Swaps at the binding face of a nanobody against nucleoside 2-deoxyribosyltransferase

The target is nucleoside 2-deoxyribosyltransferase from Planctomycetota, possibly a single domain of it.

Target sequence: MLHVYLAGAVRGTHGGWRDRIPRIDNVCFLHPGAAIPGPDPERRTELYGPADRLAVKRCDVLLAYCDRIEAGHGTAVEIGMAVALGKEVMIVCPSEETRYVWRFAVGCTPTVYSRLEDAIDVIRYAAGQVSGTARCAAT

Starting nanobody, the first working design, numbered sequentially along the chain: QVQLQESGGGLVQPGGSLRLSCAASGTTLRRNPTGWYRQAPGKERELVASITSRGRTYYAESVEGRFTISRDNVKNTLYLQMNSLKPEDTAMYYCRDFSRDSWGQGTQVTVSS

Predicted starting complex, target first:
């Protein structure tokens, strides 16, 4: 089972990019942690951080969709963590403007795609090279 | 300006081998993920093999074990070694730079008796 951590916007106009990712045999997509049920946002914040770090540590590939020209600090931290851990990091910058905005992250790992679909095609083939059938761990 | 120039295609019998080359200018293949696509008549273009900036390779199931993608960083050239060719490998083969969203002009591979 190939574990792919999906870094990028989770809410707002930019948050829908994950809907473009198809189900892929032998791929477990890891997401920023779902909110723990409950009324207290600050308690939920305490749980997000540890779960996200664990998911990055478990992943084989971090796929970062860098479509925002403002914000994205969480994604930048996750990219840096994955690079430091020796993970395969794939960055998608859909425009020249996003490539410039994200230039520091690009400098840390130059595996940069201009289209999400291209990165997904590569992931599909990477999953075909993974032996065994480890179960997908939810985050 | 990114330019990608493929060469090495041709006519070959089943079981034969070919080596495709893609010379690049205006881009640095070492820094960019790159790959080979193919398009058979009446079919959509498909990814055949890719290589990341760090040298990790990935292959379509239909070619794994028969094709090898590689890169010469000094010559700034991408290669596809194609062994044990089958008639279903007949297609126009294209080189692509994923970071620059750029394509070569293609080179024809024909596998026929």
């Amino acid at each position: 089972m190939l574990h792919v951590y999906l870094a990028g916007a989770v809410r707002g106009t930019h948050g829908g990019w994950r809907d473009r990712i198809p189900r892929i045999d032998n791929v477990c997509f890891l997401h920023p942690g779902a909110a723990i049920p409950g009324p207290d946002p600050e308690r939920r914040t305490e749980l997000y951080g540890p779960a996200d770090r664990l998911a990055v540590k478990r992943c084989d590939v971090l796929l970062a969709y860098c479509d925002r020209i403002e914000a994205g600090h969480g994604t930048a931290v996750e990219i840096g963590m994955a690079v430091a851990l020796g993970k395969e990091v794939m960055i998608v910058c859909p425009s020249e403007e996003t490539r410039y905005v994200w230039r520091f992250a690009v400098g840390c790992t130059p595996t940069v795609y201009s289209r999400l679909e291209d990165a997904i095609d590569v992931i599909r083939y990477a999953a075909g090279q993974v032996s065994g059938t480890a179960r997908c761990a939810a985050t | 300006q990114v330019q990608l120039q493929e060469s090495g295609g041709g006519l070959v019998q089943p079981g034969g081998s070919l080596r495709l080359s893609c010379a690049a200018s205006g881009t640095t293949l070492r820094r960019n993920p790159t790959g080979w696509y193919r398009q058979a008549p009446g079919k959509e273009r498909e990814l055949v093999a890719s290589i990341t900036s760090r040298g990790r390779t990935y292959y379509a199931e239909s070619v794994e074990g028969r094709f090898t993608i590689s890169r010469d960083n000094v010559k700034n050239t991408l290669y596809l070694q194609m062994n044990s060719l089958k008639p279903e490998d007949t297609a126009m083969y294209y080189c692509r730079d994923f970071s620059r969203d750029s394509w070569g002009q293609g080179t024809q591979v024909t596998v026929s008796s």

Every structure and every effect on binding described here was computed, not measured, and any of it may prove mistaken.

The first candidate carried p.Asn32Glu, in the binder's CDR1. The swap appeared strongly detrimental to predicted binding, and the starting design was kept. Asn32 had made only slight contact with the target's Arg99. An acidic side chain might have been expected to attract that arginine, but the model could not place the variant reliably, so the contacts do not explain the loss.

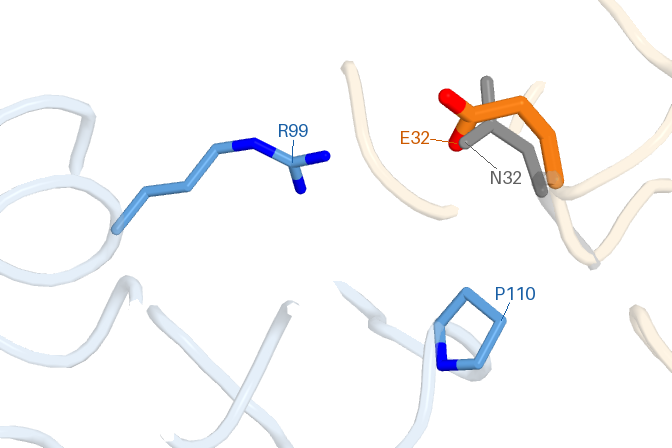
Close-up of p.Asn32Glu near the target's Arg99 and Pro110, with the old side chain in gray, the new one in orange and the target's residues in blue. In every panel, a dashed line is a polar contact in that particular model; the text follows the consensus of the predictions, so the two can differ.

The next candidate, p.Ser53Arg, changed a CDR2 residue. As far as binding the target went, the swap was predicted to be severely detrimental, and it was dropped. Ser53 had rested against the target's Pro110 and hydrogen-bonded to Thr111, including its backbone. No trustworthy pose came back for the arginine. A likely reason is size: a small side chain was replaced by a long, charged one at a close contact.

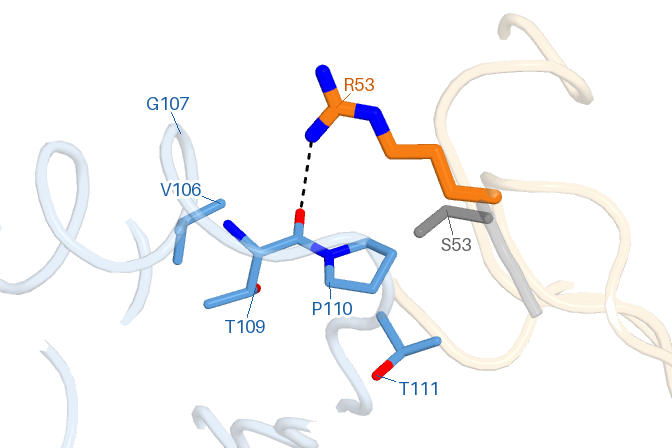
Close-up of p.Ser53Arg beside the target's Pro110 and Thr111, with Val106, Gly107 and Thr109 nearby.

p.Asp101Trp came next, in CDR3. With this swap engineered into the binder, the target was predicted to find it a much looser partner, so Asp101 stayed. The aspartate had formed a salt bridge with the target's Arg115, while also sitting near Asp118, which carries the same charge. Tryptophan cannot keep the salt bridge, but its own position was not predicted with confidence, so the cause remains open.

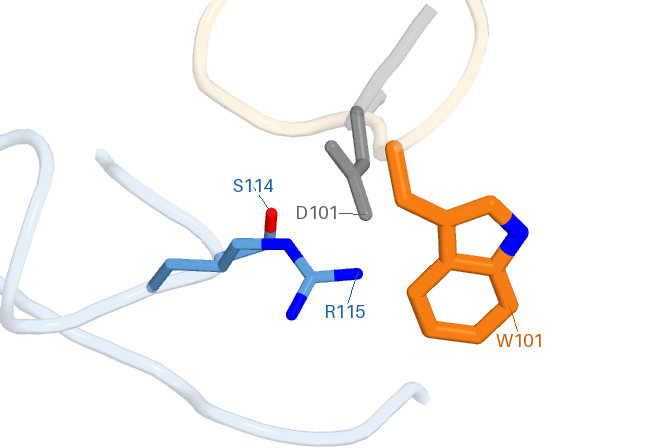
Close-up of p.Asp101Trp, laid onto the earlier design's pose, with the target's Ser114 and Arg115.

The following candidate was p.Tyr59Phe, in CDR2. After this swap, the binder was predicted to show parity in affinity with the working design, which was left unchanged. Both side chains only grazed the target's Tyr125 and Gln129. Phenylalanine is tyrosine without the hydroxyl, so that group probably contributed little here.

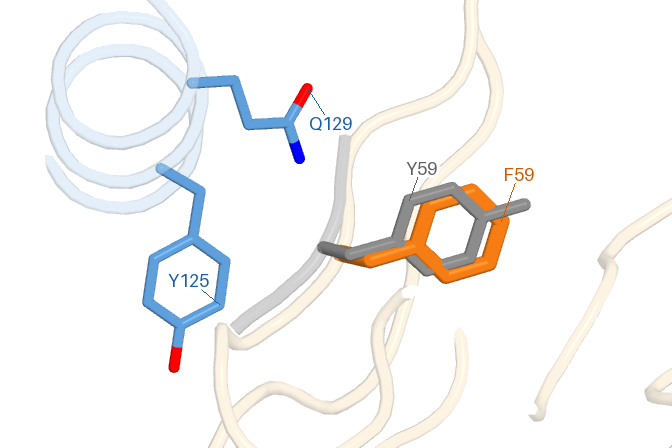
Close-up of p.Tyr59Phe beside the target's Tyr125 and Gln129.

CDR1 was revisited with p.Pro33Ile. The swap appeared highly detrimental to binding in the prediction, and Pro33 was retained. The proline had lain against the target's Thr111, Val112 and Tyr113, and the model gave no dependable placement for isoleucine. Both residues are hydrophobic, so greasiness alone was evidently not enough; proline's rigid ring may have mattered.

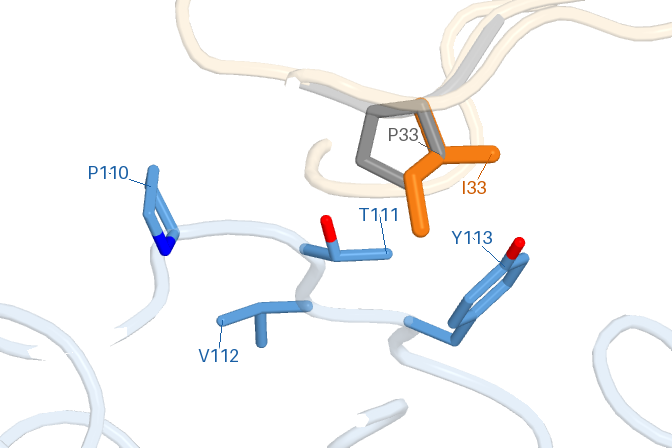
Close-up of p.Pro33Ile, laid onto the earlier design's pose, with the target's Pro110, Thr111, Val112 and Tyr113.

p.Ser53Lys then put a different basic residue at the CDR2 serine. As far as binding the target went, this too was predicted to be strongly detrimental, and the swap was not carried forward. The contacts at stake were again those with Pro110 and Thr111, and again the variant's pose was unreliable. Lysine, like arginine, is much longer than serine, which fits the inference that space is tight here.

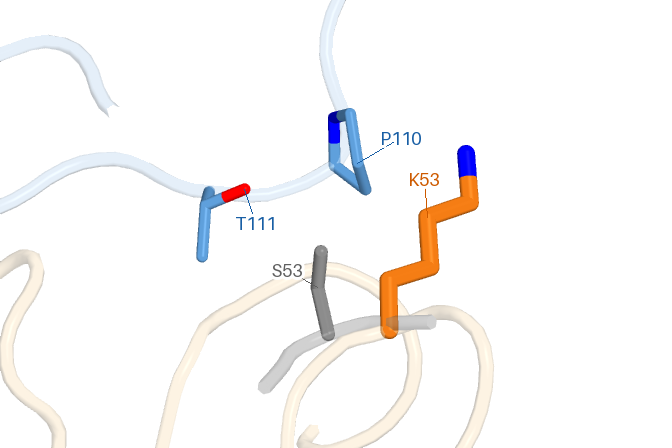
Close-up of p.Ser53Lys beside the target's Pro110 and Thr111.

Another CDR2 candidate was p.Thr57Leu. With leucine engineered in, the target was predicted to find the binder a far looser partner, and threonine was kept. Thr57 had only brushed the target's Gln129, and the leucine variant could not be positioned with confidence. So slight a contact does not account for so large a predicted loss.

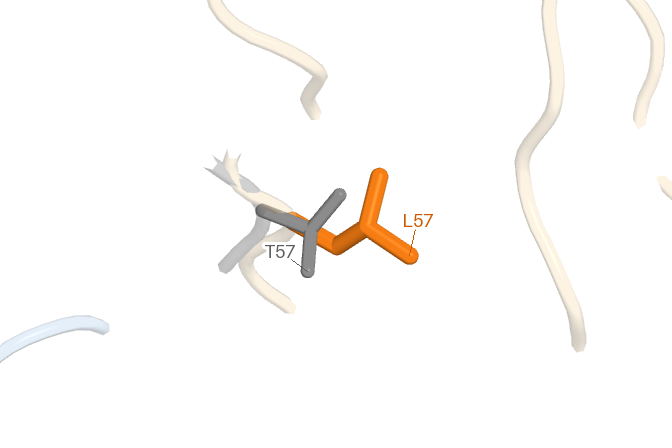
Close-up of p.Thr57Leu, with no target residue close enough to be drawn.

In CDR3, p.Arg96Gln was tried. After this swap, the binder was predicted to show a large loss in affinity relative to the working design, which did not change. Arg96 had formed a salt bridge with the target's Asp118, despite lying close to the like-charged Arg115. Glutamine is polar but uncharged, so losing the attraction to Asp118 is a plausible reason, though the variant's pose was uncertain.

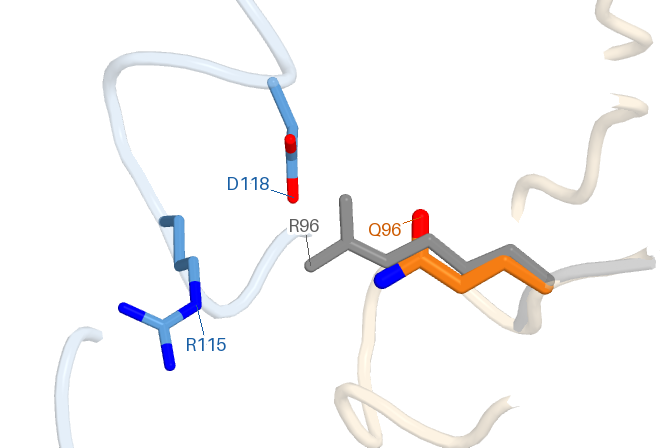
Close-up of p.Arg96Gln, laid onto the earlier design's pose, with the target's Arg115 and Asp118.

The CDR3 swap p.Ser99Met followed. It appeared markedly detrimental to predicted binding, and Ser99 remained in place. The serine's side chain had hydrogen-bonded to the backbone of the target's Val112. Methionine is considerably larger and may not have fitted the same space, but the model offered no firm pose to check this against.

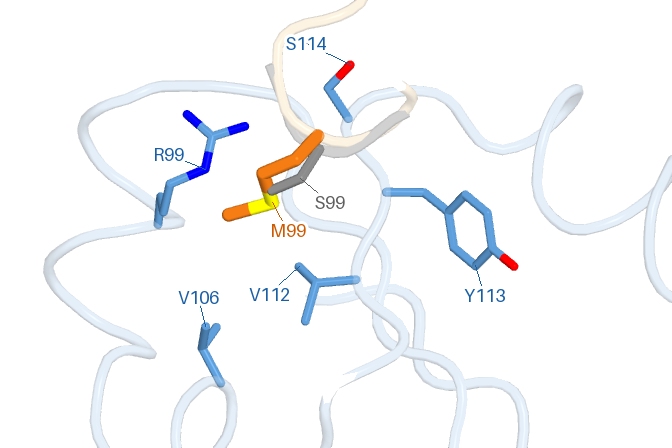
Close-up of p.Ser99Met near the target's Arg99, Val106, Val112, Tyr113 and Ser114.

p.Pro33Leu tested a further hydrophobic residue in CDR1. As far as binding the target went, the prediction was heavily detrimental, and the proline stayed. Its contacts with Thr111, Val112 and Tyr113 had no reliable counterpart in the leucine variant. Like isoleucine, leucine is greasy but lacks proline's ring, so the same tentative explanation applies.

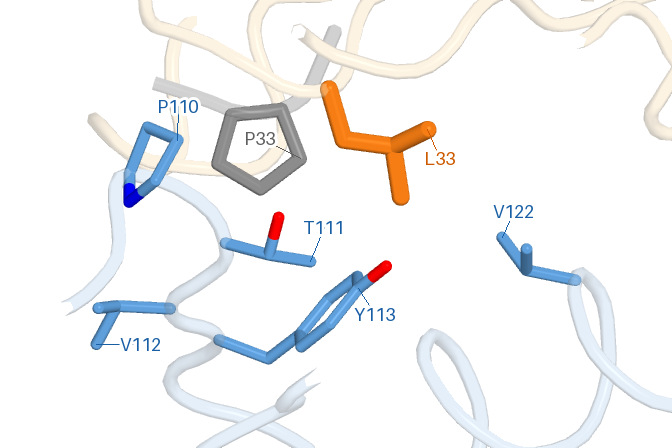
Close-up of p.Pro33Leu with the target's Pro110, Thr111, Val112, Tyr113 and Val122.

The next candidate carried p.Phe98Met, in CDR3. With this swap engineered in, the target was predicted to find the binder a tighter partner, and Met98 became part of the working design. Methionine kept phenylalanine's packing against the target's Tyr113 and Asp118, as well as the hydrogen bonds from the binder's backbone to Ser114. Elsewhere, Pro33 lost its contact with Thr111, and Asp101 no longer sat close to the like-charged Asp118. Relief of that repulsion may have helped.

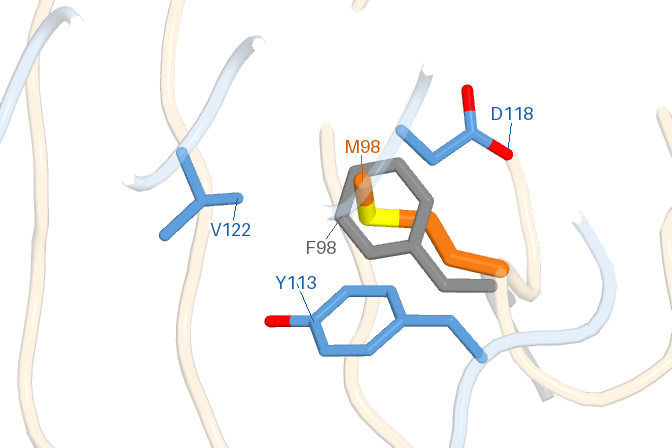
Close-up of p.Phe98Met with the target's Tyr113, Asp118 and Val122.

On the Met98 design, p.Tyr58His was tried in CDR2. After this swap, the binder was predicted to show a large loss in affinity relative to the working design, so Tyr58 was kept. Histidine still touched the target's Val122 and Ala126, as tyrosine had, but Met98 lost its packing on Asp118. Histidine's smaller ring may have filled the site less well.

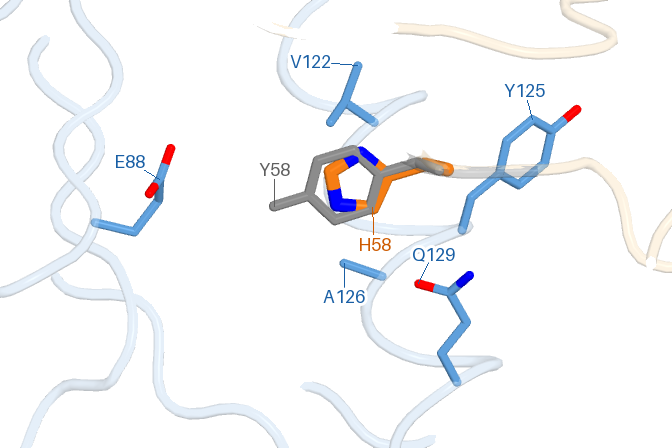
Close-up of p.Tyr58His with the target's Glu88, Val122, Tyr125, Ala126 and Gln129.

p.Tyr59Trp returned to the neighboring CDR2 position. The swap appeared beneficial to predicted binding and was carried forward alongside Met98. Where Tyr59 had barely met Tyr125 and Gln129, Trp59 packed against Gln129, and its backbone hydrogen-bonded to the same residue. The larger aromatic surface probably helped, consistent with the earlier phenylalanine, which was no larger than tyrosine and changed nothing.

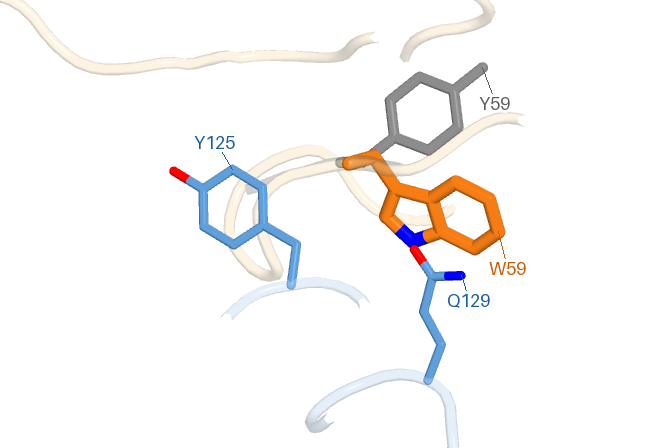
Close-up of p.Tyr59Trp beside the target's Tyr125 and Gln129.

Next came p.Ser99Asp, in CDR3. As far as binding the target went, it was predicted to be severely detrimental, and the design with Met98 and Trp59 stood. In that design, Ser99 hydrogen-bonded to the target's Arg99 and to the backbone of Val112. Aspartate could in principle attract Arg99, yet no confident placement emerged. It is bulkier than serine, as methionine is, but the contacts do not settle the cause.

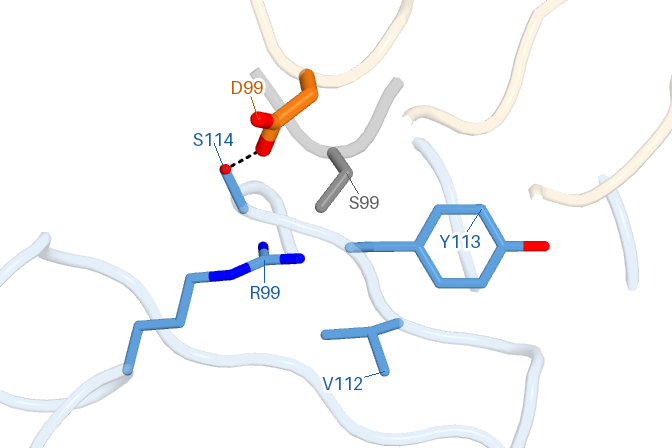
Close-up of p.Ser99Asp with the target's Arg99, Val112, Tyr113 and Ser114.

p.Tyr58Trp placed a larger aromatic residue in CDR2. With this swap engineered in, the target was predicted to find the binder a looser partner, though the loss was smaller than with histidine. Tyr58 was retained. Tryptophan still packed on Val122 and Ala126, but Met98 again lost its contact with Asp118. With one ring smaller and the other larger than tyrosine's, the site may simply suit tyrosine's size.

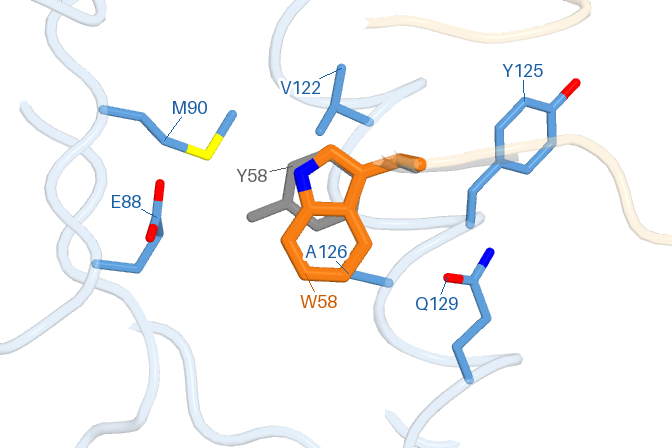
Close-up of p.Tyr58Trp with the target's Glu88, Met90, Val122, Tyr125, Ala126 and Gln129.

p.Asp101Tyr revisited CDR3. After this swap, the binder was predicted to show a gain in affinity over the working design, and Tyr101 was carried forward. The salt bridge to Arg115 was gone. In its place, the tyrosine side chain hydrogen-bonded to the backbone of the target's Cys93 and Ser95 and packed against Pro94, Ser95, Glu96, Arg99 and Ser114. Ser99 lost its side-chain hydrogen bonds, and Arg100 its salt bridge to Glu96. Tyrosine's ability to pack and hydrogen-bond together probably outweighed these losses. Tryptophan had failed here in the starting design, a different background, so the two results are not a clean comparison.

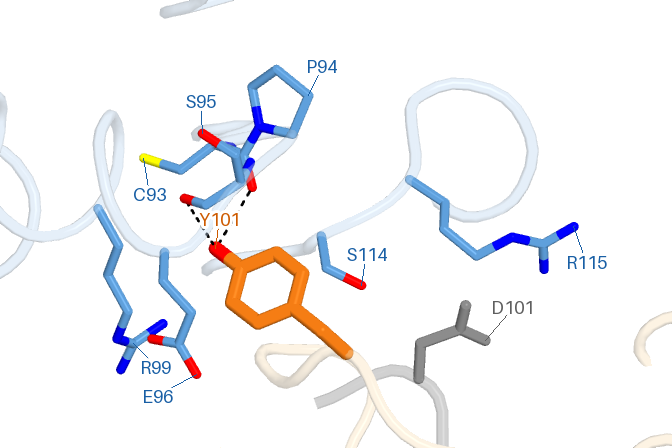
Close-up of p.Asp101Tyr with the target's Cys93, Pro94, Ser95, Glu96, Arg99, Ser114 and Arg115.

The overall best was therefore the starting nanobody with p.Phe98Met + p.Tyr59Trp + p.Asp101Tyr, predicted to bind far better than the start.

Final nanobody sequence: QVQLQESGGGLVQPGGSLRLSCAASGTTLRRNPTGWYRQAPGKERELVASITSRGRTYWAESVEGRFTISRDNVKNTLYLQMNSLKPEDTAMYYCRDMSRYSWGQGTQVTVSS

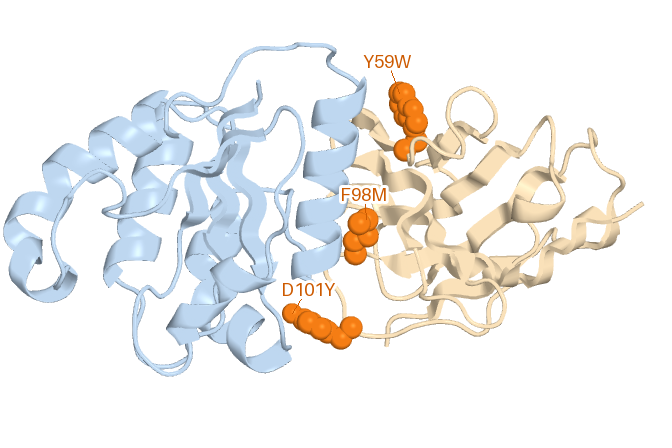
The whole final complex, with the target in pale blue, the binder in pale orange and the side chains that differ from the start as orange spheres.

For this target, the predictions favor a binder that lays aromatic side chains along the helix running through Val122, Tyr125, Ala126 and Gln129. Position 58 favored tyrosine over both histidine and tryptophan, while position 59 gained from tryptophan's extra surface. In CDR3, the modelled interface favors a basic residue at 96 to pair with Asp118, methionine at 98 against Tyr113 and Asp118, and tyrosine at 101 to reach Cys93 through Glu96. Against the loop from Pro110 to Tyr113, it favors proline at 33 and small serines at 53 and 99.

The predictions advise against long basic residues at 53, methionine or aspartate at 99, and isoleucine or leucine at 33. They also disfavor glutamate at 32 and leucine at 57, for reasons the contacts leave unclear. Losing the salt bridge from position 101 to Arg115 was tolerable when tyrosine supplied other contacts; whether tryptophan would fare better there in the final design was not tested.